Interviewer: The target is a bacterial sensory rhodopsin transducer.

Its sequence: MAWRRSRPNHGRRVWYIPDGYLPPLSSGPSELVSHESLCLLNPSPQEAHVTLTVYFEDRDPLRGISLKVPPERTWHVRLDRPEQLGGHVIPRGVPYALKVESDVPIVVQLSRMDVTQPNLALMTTMGYPAE

The starting minibinder: SNDIYALEFVLMKDKVYKFASAQDPDDPVVKKMKELAKEVLKNYENPSEEDAEKIVDEARRVFEKYFGKEYDVLVSANFDDGILEGSLVLLKKQ

Co-folded model of the target and the binder:
Amino acid sequence: MAWRRSRPNHGRRVWYIPDGYLPPLSSGPSELVSHESLCLLNPSPQEAHVTLTVYFEDRDPLRGISLKVPPERTWHVRLDRPEQLGGHVIPRGVPYALKVESDVPIVVQLSRMDVTQPNLALMTTMGYPAE
Amino acid sequence: SNDIYALEFVLMKDKVYKFASAQDPDDPVVKKMKELAKEVLKNYENPSEEDAEKIVDEARRVFEKYFGKEYDVLVSANFDDGILEGSLVLLKKQ
């Protein structure tokens, strides 16, 4: 009987990122803009259809934000760019959290670039995989 | 060891670059990724949109040479608002 190979588990279908924040706009020593990028990796041979939900402390969630990541590609989604979020606006200076859902396994990270400090700060966190 | 490693990077004017990873900074793989990424990025003093493609191609080649027996290598980068930002990802082969 031939061995049945299990597929490597390179991702999950549901991810949470509980700590999101777009720093307020500032005029530092450069014209750079503080932002967060939602980093989506699709290692699958199928297109990933991704739904983003944005939760807040004090208001209803933003729902139904649709993203697509081609097979075997990655995409840095700019969370400060409404045109990349189907027109939805994530407000600056307001803490938020993310739920990321995909119809194929993906890998999720969030990065923040903060130029409000004298030295540029780049931070990243891996999403919490749930499914 | 991990099945997935990821290194985020930025490059800006005057050879300013930064790295971030969610994995343990003392992990030997993370340290090597930073070393190799620095070798690629140090060749770019003032990045442009054209440099994003060059950096992706060079980083993929360098990382595949070192890691390619054990890992699939994925690289992305884009240039926006004077910042070249990207990811270097290693996926463990089976």

Designer: Every structure and binding outcome here is a computed prediction, not a measurement.

Interviewer: Binder I4, in the first strand, rests against target H10. Does I4F cost any predicted binding?

Designer: No, predicted binding holds. The ring lies against target V107 and M126 instead, apparently an even trade. The starting design remains the running best.

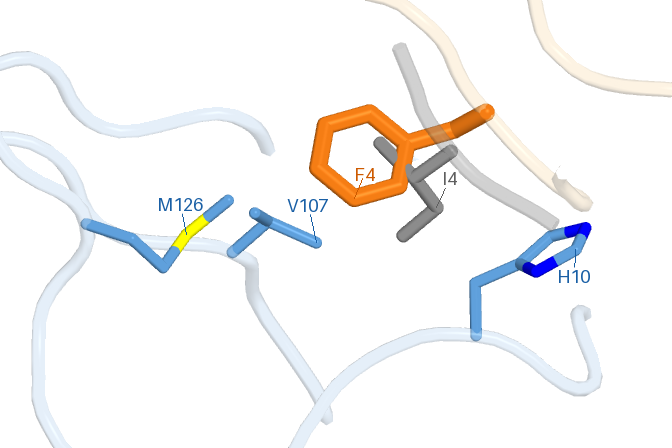
I4F with target H10, V107 and M126; close-ups show the old side chain gray, the new one orange and target residues blue. Dashes in these pictures mark polar contacts in a single prediction; only those that persist from model to model count as bonds in the text.

Interviewer: Binder F19, in the second strand, grazes target L122, and K92, in the fourth, grazes target H10. Is the F19L, K92A variant predicted to bind more tightly than the running best?

Designer: No, predicted binding is essentially unchanged. Both new residues stay at the margin of the interface, which may be why. Neither is kept.

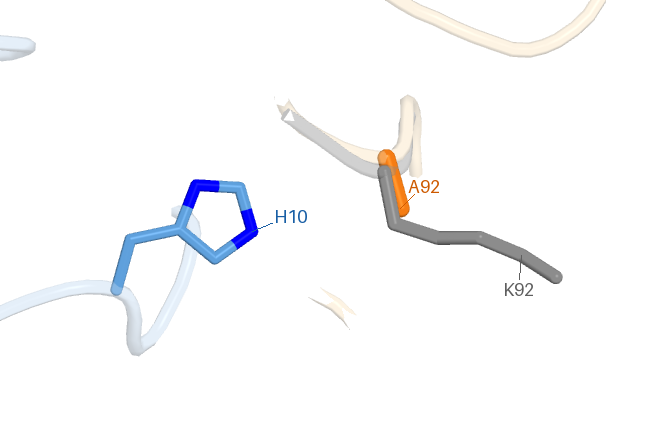
K92A beside target H10.

Interviewer: The binder's first-strand M12 touches target L32 and L120, second-strand Y17 has no consistent partner, and third-strand D80 forms salt bridges with target R78 and R81. Do M12R, Y17I and D80E make it stickier in the model?

Designer: No, it is predicted to be less sticky, and all three are dropped. The variant has no reliable placement on the target, so contacts cannot explain the loss or single out a substitution.

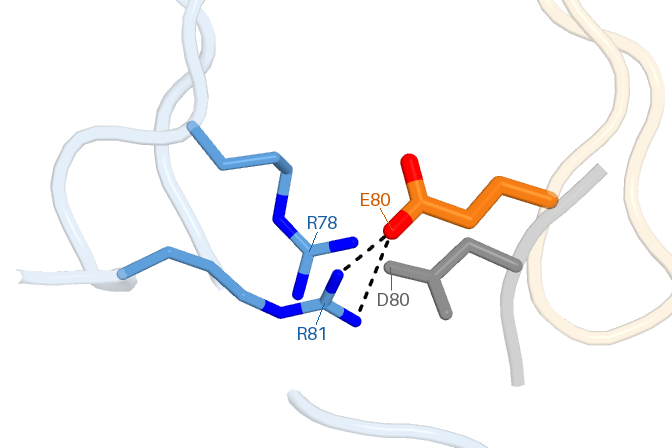
D80E with target R78 and R81.

Interviewer: Binder K18, in the second strand, lies against target L120 and L122. Would K18M be expected to mature affinity?

Designer: No, it erodes predicted affinity, so lysine stays. Methionine offers similar reach without the charge, but the bound arrangement is too uncertain to show why it fares worse.

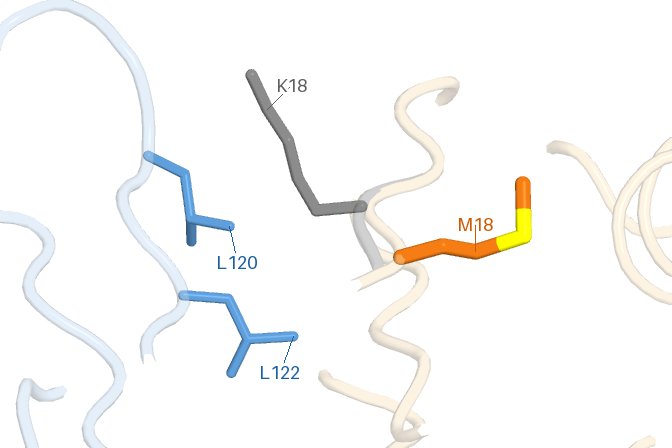
K18M laid onto the earlier design's pose, with target L120 and L122.

Interviewer: Binder loop residue A22 touches target T125 and M126, and fourth-strand I83 touches target L32 and M113. Do A22P and I83M cost any predicted binding?

Designer: No cost is predicted, and no gain. Both keep their partners, and methionine also reaches target H35, so they seem to do much the same jobs. Neither is carried forward.

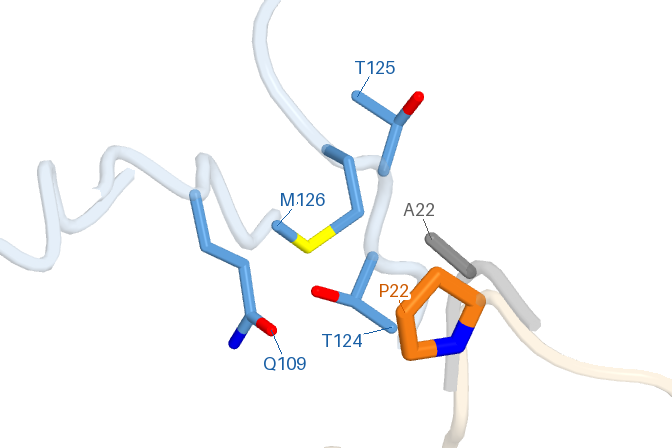
A22P with target Q109, T124, T125 and M126.

Interviewer: Binder E8, in the first strand, touches target C39 and T124 and hydrogen-bonds to H76 and Q109. In the third strand, L74 touches target L41, and D80 pairs with target R78 and R81. With E8Y, L74F and D80M, is predicted binding tighter?

Designer: Yes, it is predicted to bind more tightly, and this becomes the running best. Y8 lies against target H76, S111, L122 and T124. F74 covers target L41, P43 and T74, while M80 rests along the two arginines. The rings plausibly bury more of the target's strand surface, though no substitution can take sole credit.

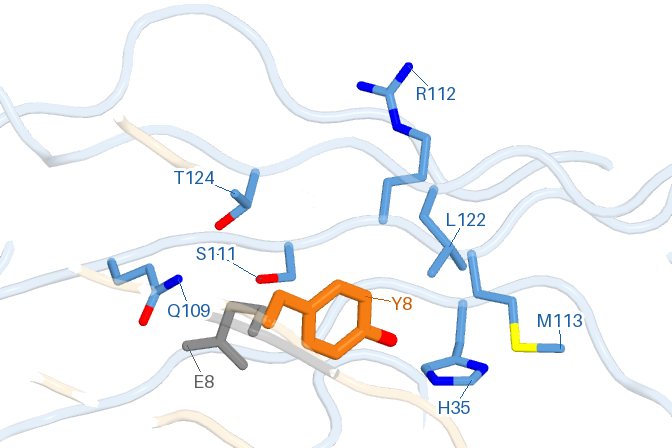
E8Y with target residues including Q109, S111, L122 and T124.

Interviewer: M12G removes the binder side chain that touches target L32 and L120. Is the modelled binder stickier?

Designer: No, it is predicted to be about equally sticky. Glycine makes no lasting contact, suggesting that methionine's contacts with these target loops contribute little. M12 stays.

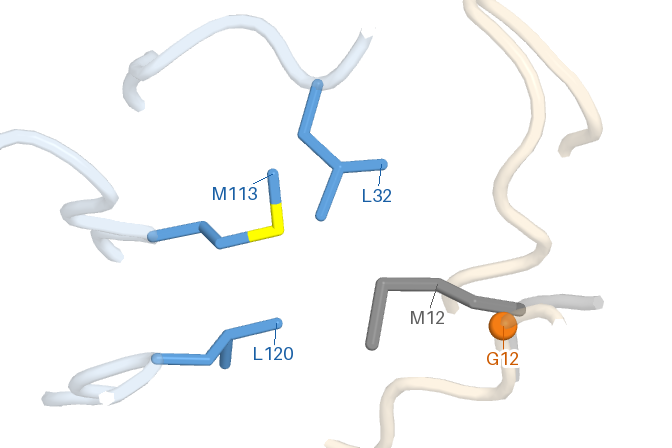
M12G with target L32, M113 and L120.

Interviewer: Binder F74 covers target L41, P43 and T74. Would F74K count as affinity-maturing in the predictions?

Designer: No, predicted affinity erodes, so F74 stays. Lysine keeps only target L41, and several nonpolar contacts elsewhere disappear, although binder S76 gains a hydrogen bond to target H76. A flexible, charged chain probably covers this patch less well than a broad ring.

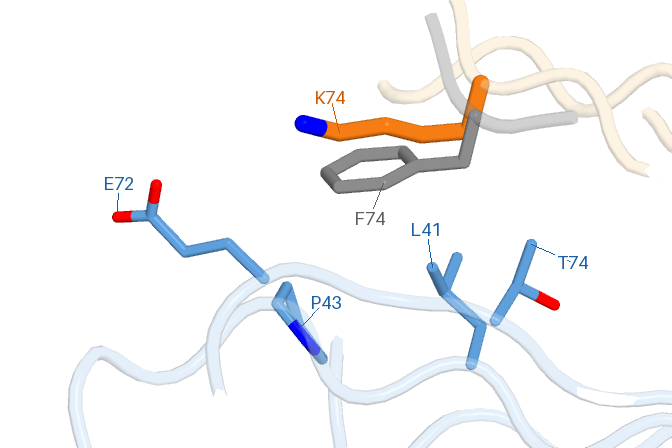
F74K with target L41, P43, E72 and T74.

Interviewer: Binder loop residue D81 touches target V33 and forms salt bridges with R78 and R81, near the target's like-charged D80. In the fourth strand, S87 touches target C39 and hydrogen-bonds to Q109, while L91 meets target H10, L41 and P43. Do D81G, S87T and L91V cost any predicted binding?

Designer: Yes, predicted binding falls, and none is kept. Glycine only brushes target E31 and L32, and valine retains just H10. Threonine keeps serine's contacts and adds a hydrogen bond to target H76. The lost salt bridges and packing may outweigh that addition, but the effects cannot be separated.

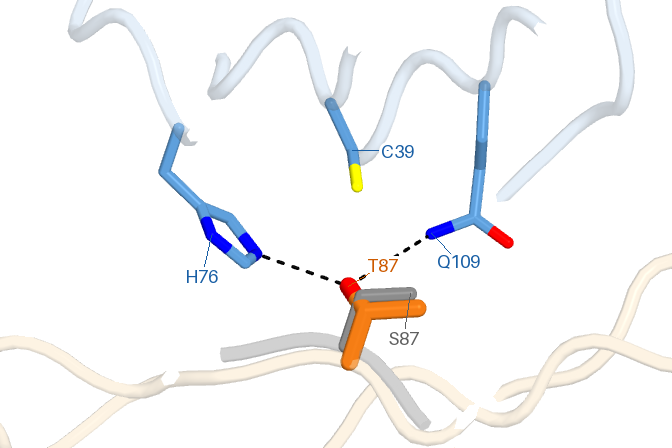
S87T with target C39, H76 and Q109.

Interviewer: In the running best, binder A22 touches target M126, and S87 meets target C39 and Q109. Is the A22P, S87N variant expected to bind more tightly?

Designer: Yes, predicted binding is tighter, making this the running best. Proline spans target T124, T125 and M126, while asparagine keeps the C39 contact and Q109 hydrogen bond. Binder F74 also reaches target E72. Proline may steady the loop, but it brought no gain alongside I83M in the starting design, so asparagine or the changed background could matter too.

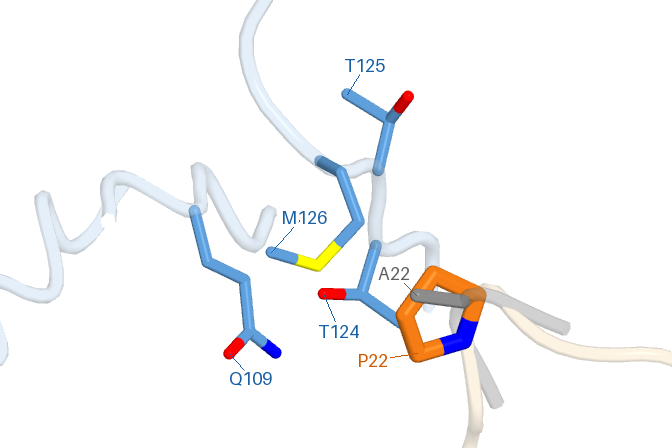
A22P beside target Q109 and T124 through M126.

Interviewer: Binder F74 now lies over target L41, E72 and T74. Does F74E make the binder stickier in the model?

Designer: No, it is predicted to be far less sticky, and F74 stays. Glutamate touches only target L41. As with lysine, the ring's coverage is gone, and a negative charge near target E72 may add repulsion.

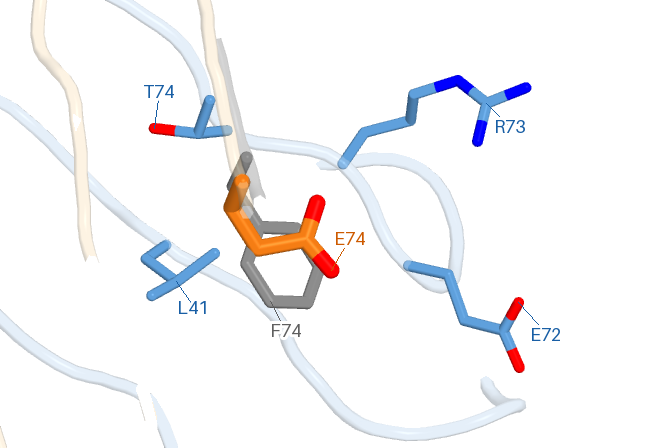
F74E with target L41, E72, R73 and T74.

Interviewer: Binder M80 rests along target R78 and R81, and fourth-strand E85 hydrogen-bonds to target H35 and S37. Would M80K with E85L be expected to mature affinity?

Designer: No, predicted affinity erodes sharply, and both are discarded. Lysine forms a salt bridge with target E83 but sits close to the positive R81. Leucine touches target H35 and cannot make either hydrogen bond. Repulsion, lost polar bonds or both could be responsible.

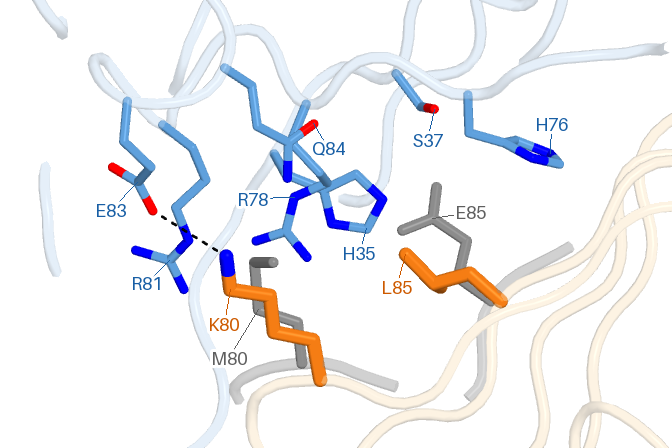
E85L and M80K with target residues including H35, S37, R78, R81 and E83.

Interviewer: Binder A77, in the third strand, only skims target H76. Does A77T cost any predicted binding?

Designer: No, predicted binding holds. Threonine finds no stable partner on the target, so this side chain probably matters little to the interface. A77 stays.

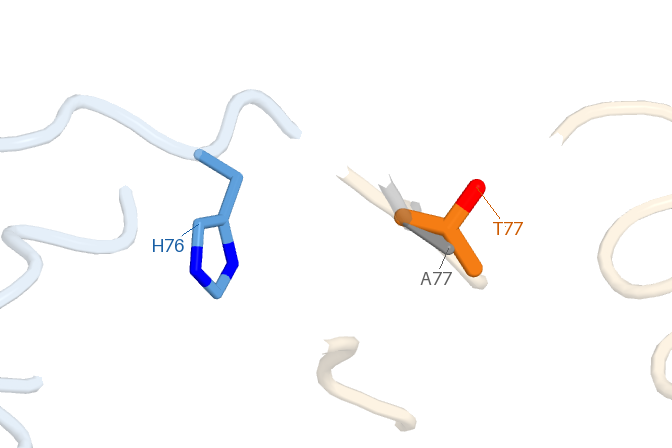
A77T near target H76.

Interviewer: With M80L replacing the binder methionine against target R78 and R81, is predicted binding tighter than for the running best?

Designer: No, it is essentially unchanged in the prediction. Leucine lies against the same arginines, suggesting that either nonpolar residue can use their hydrocarbon stems. M80 stays.

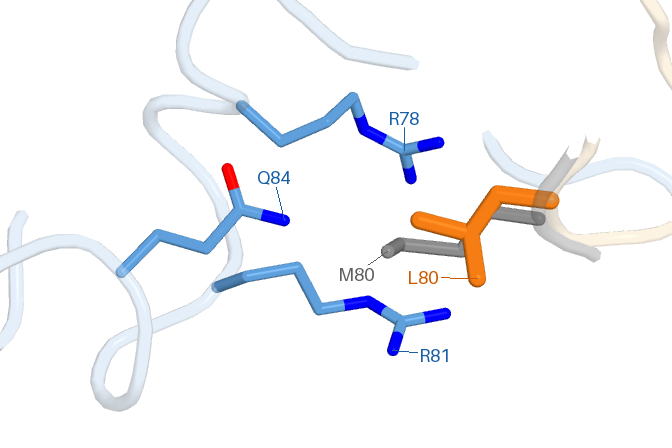
M80L with target R78, R81 and Q84.

Interviewer: Binder N78, in the third strand, touches and hydrogen-bonds to target H76. Does N78Q make the modelled binder stickier?

Designer: Yes, it is predicted to be stickier and becomes the running best. Glutamine still touches target H76, and hydrogen-bonds to its backbone and to target Q84. One extra methylene likely lets the amide reach both partners. Meanwhile, target S37 switches its hydrogen bond from binder E85 to Y8.

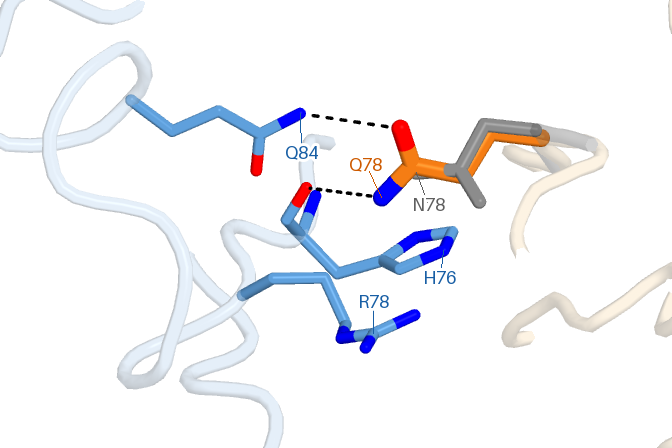
N78Q with target H76, R78 and Q84.

Interviewer: In the binder's loops, D3 touches target H10 and P22 spans target T124 through M126. Binder F74 covers target L41, E72 and T74. Would D3K, P22A and F74L mature predicted affinity?

Designer: No, predicted affinity drops greatly, and none is kept. Lysine hardly reaches target H10, alanine loses T124, and leucine retains only L41. Binder Y8 also loses target S37, C39 and T124. Thinner packing at several sites is the likely cause, with no single substitution isolated.

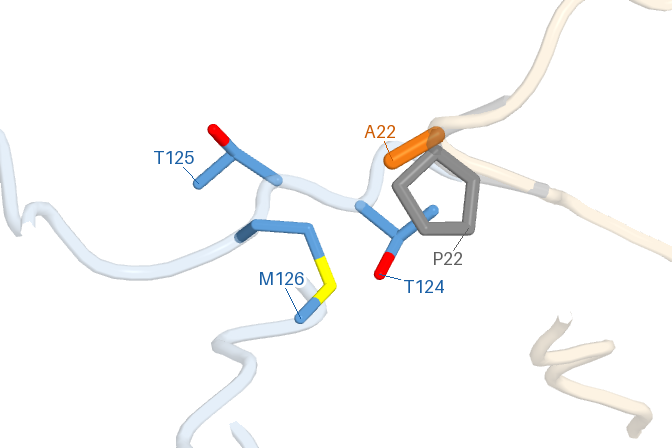
P22A with target T124, T125 and M126.

Interviewer: Which design is best overall?

Designer: The one carrying E8Y, A22P, L74F, N78Q, D80M and S87N, which is predicted to bind far better than the start.

Its sequence: SNDIYALYFVLMKDKVYKFASPQDPDDPVVKKMKELAKEVLKNYENPSEEDAEKIVDEARRVFEKYFGKEYDVFVSAQFMDGILEGNLVLLKKQ

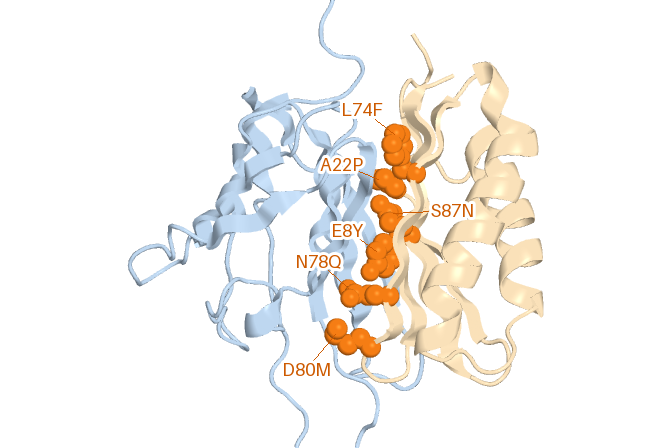
The final complex, with the target pale blue, the binder pale orange and side chains that differ from the start as orange spheres.

Interviewer: What does this target want from a binder?

Designer: The predictions favor broad coverage of its strands, with polar groups long enough to reach their partners. Single substitutions give the clearest evidence: phenylalanine at binder position 74, over target L41 and T74; glutamine at 78, linking target H76 and Q84; and lysine over methionine at 18, beside target L120, for reasons that remain unclear.

Combined substitutions more tentatively favor tyrosine at 8, against target S111, L122 and T124; proline at 22, along target T124 through M126; and asparagine at 87, bonding to target Q109. Around target R78 and R81, the favored arrangement has methionine or leucine at binder 80 and acidic residues at 81 and 85, the latter also bonding to target H35.

The predictions disfavor either charge at binder 74. They also disfavor combinations that put lysine at 80 while removing the acid at 85, or that trim the side chains at 81 and 91. Binder positions 4, 19, 77, 83 and 92 tolerate the substitutions tried, as 12 tolerates glycine, without a predicted gain.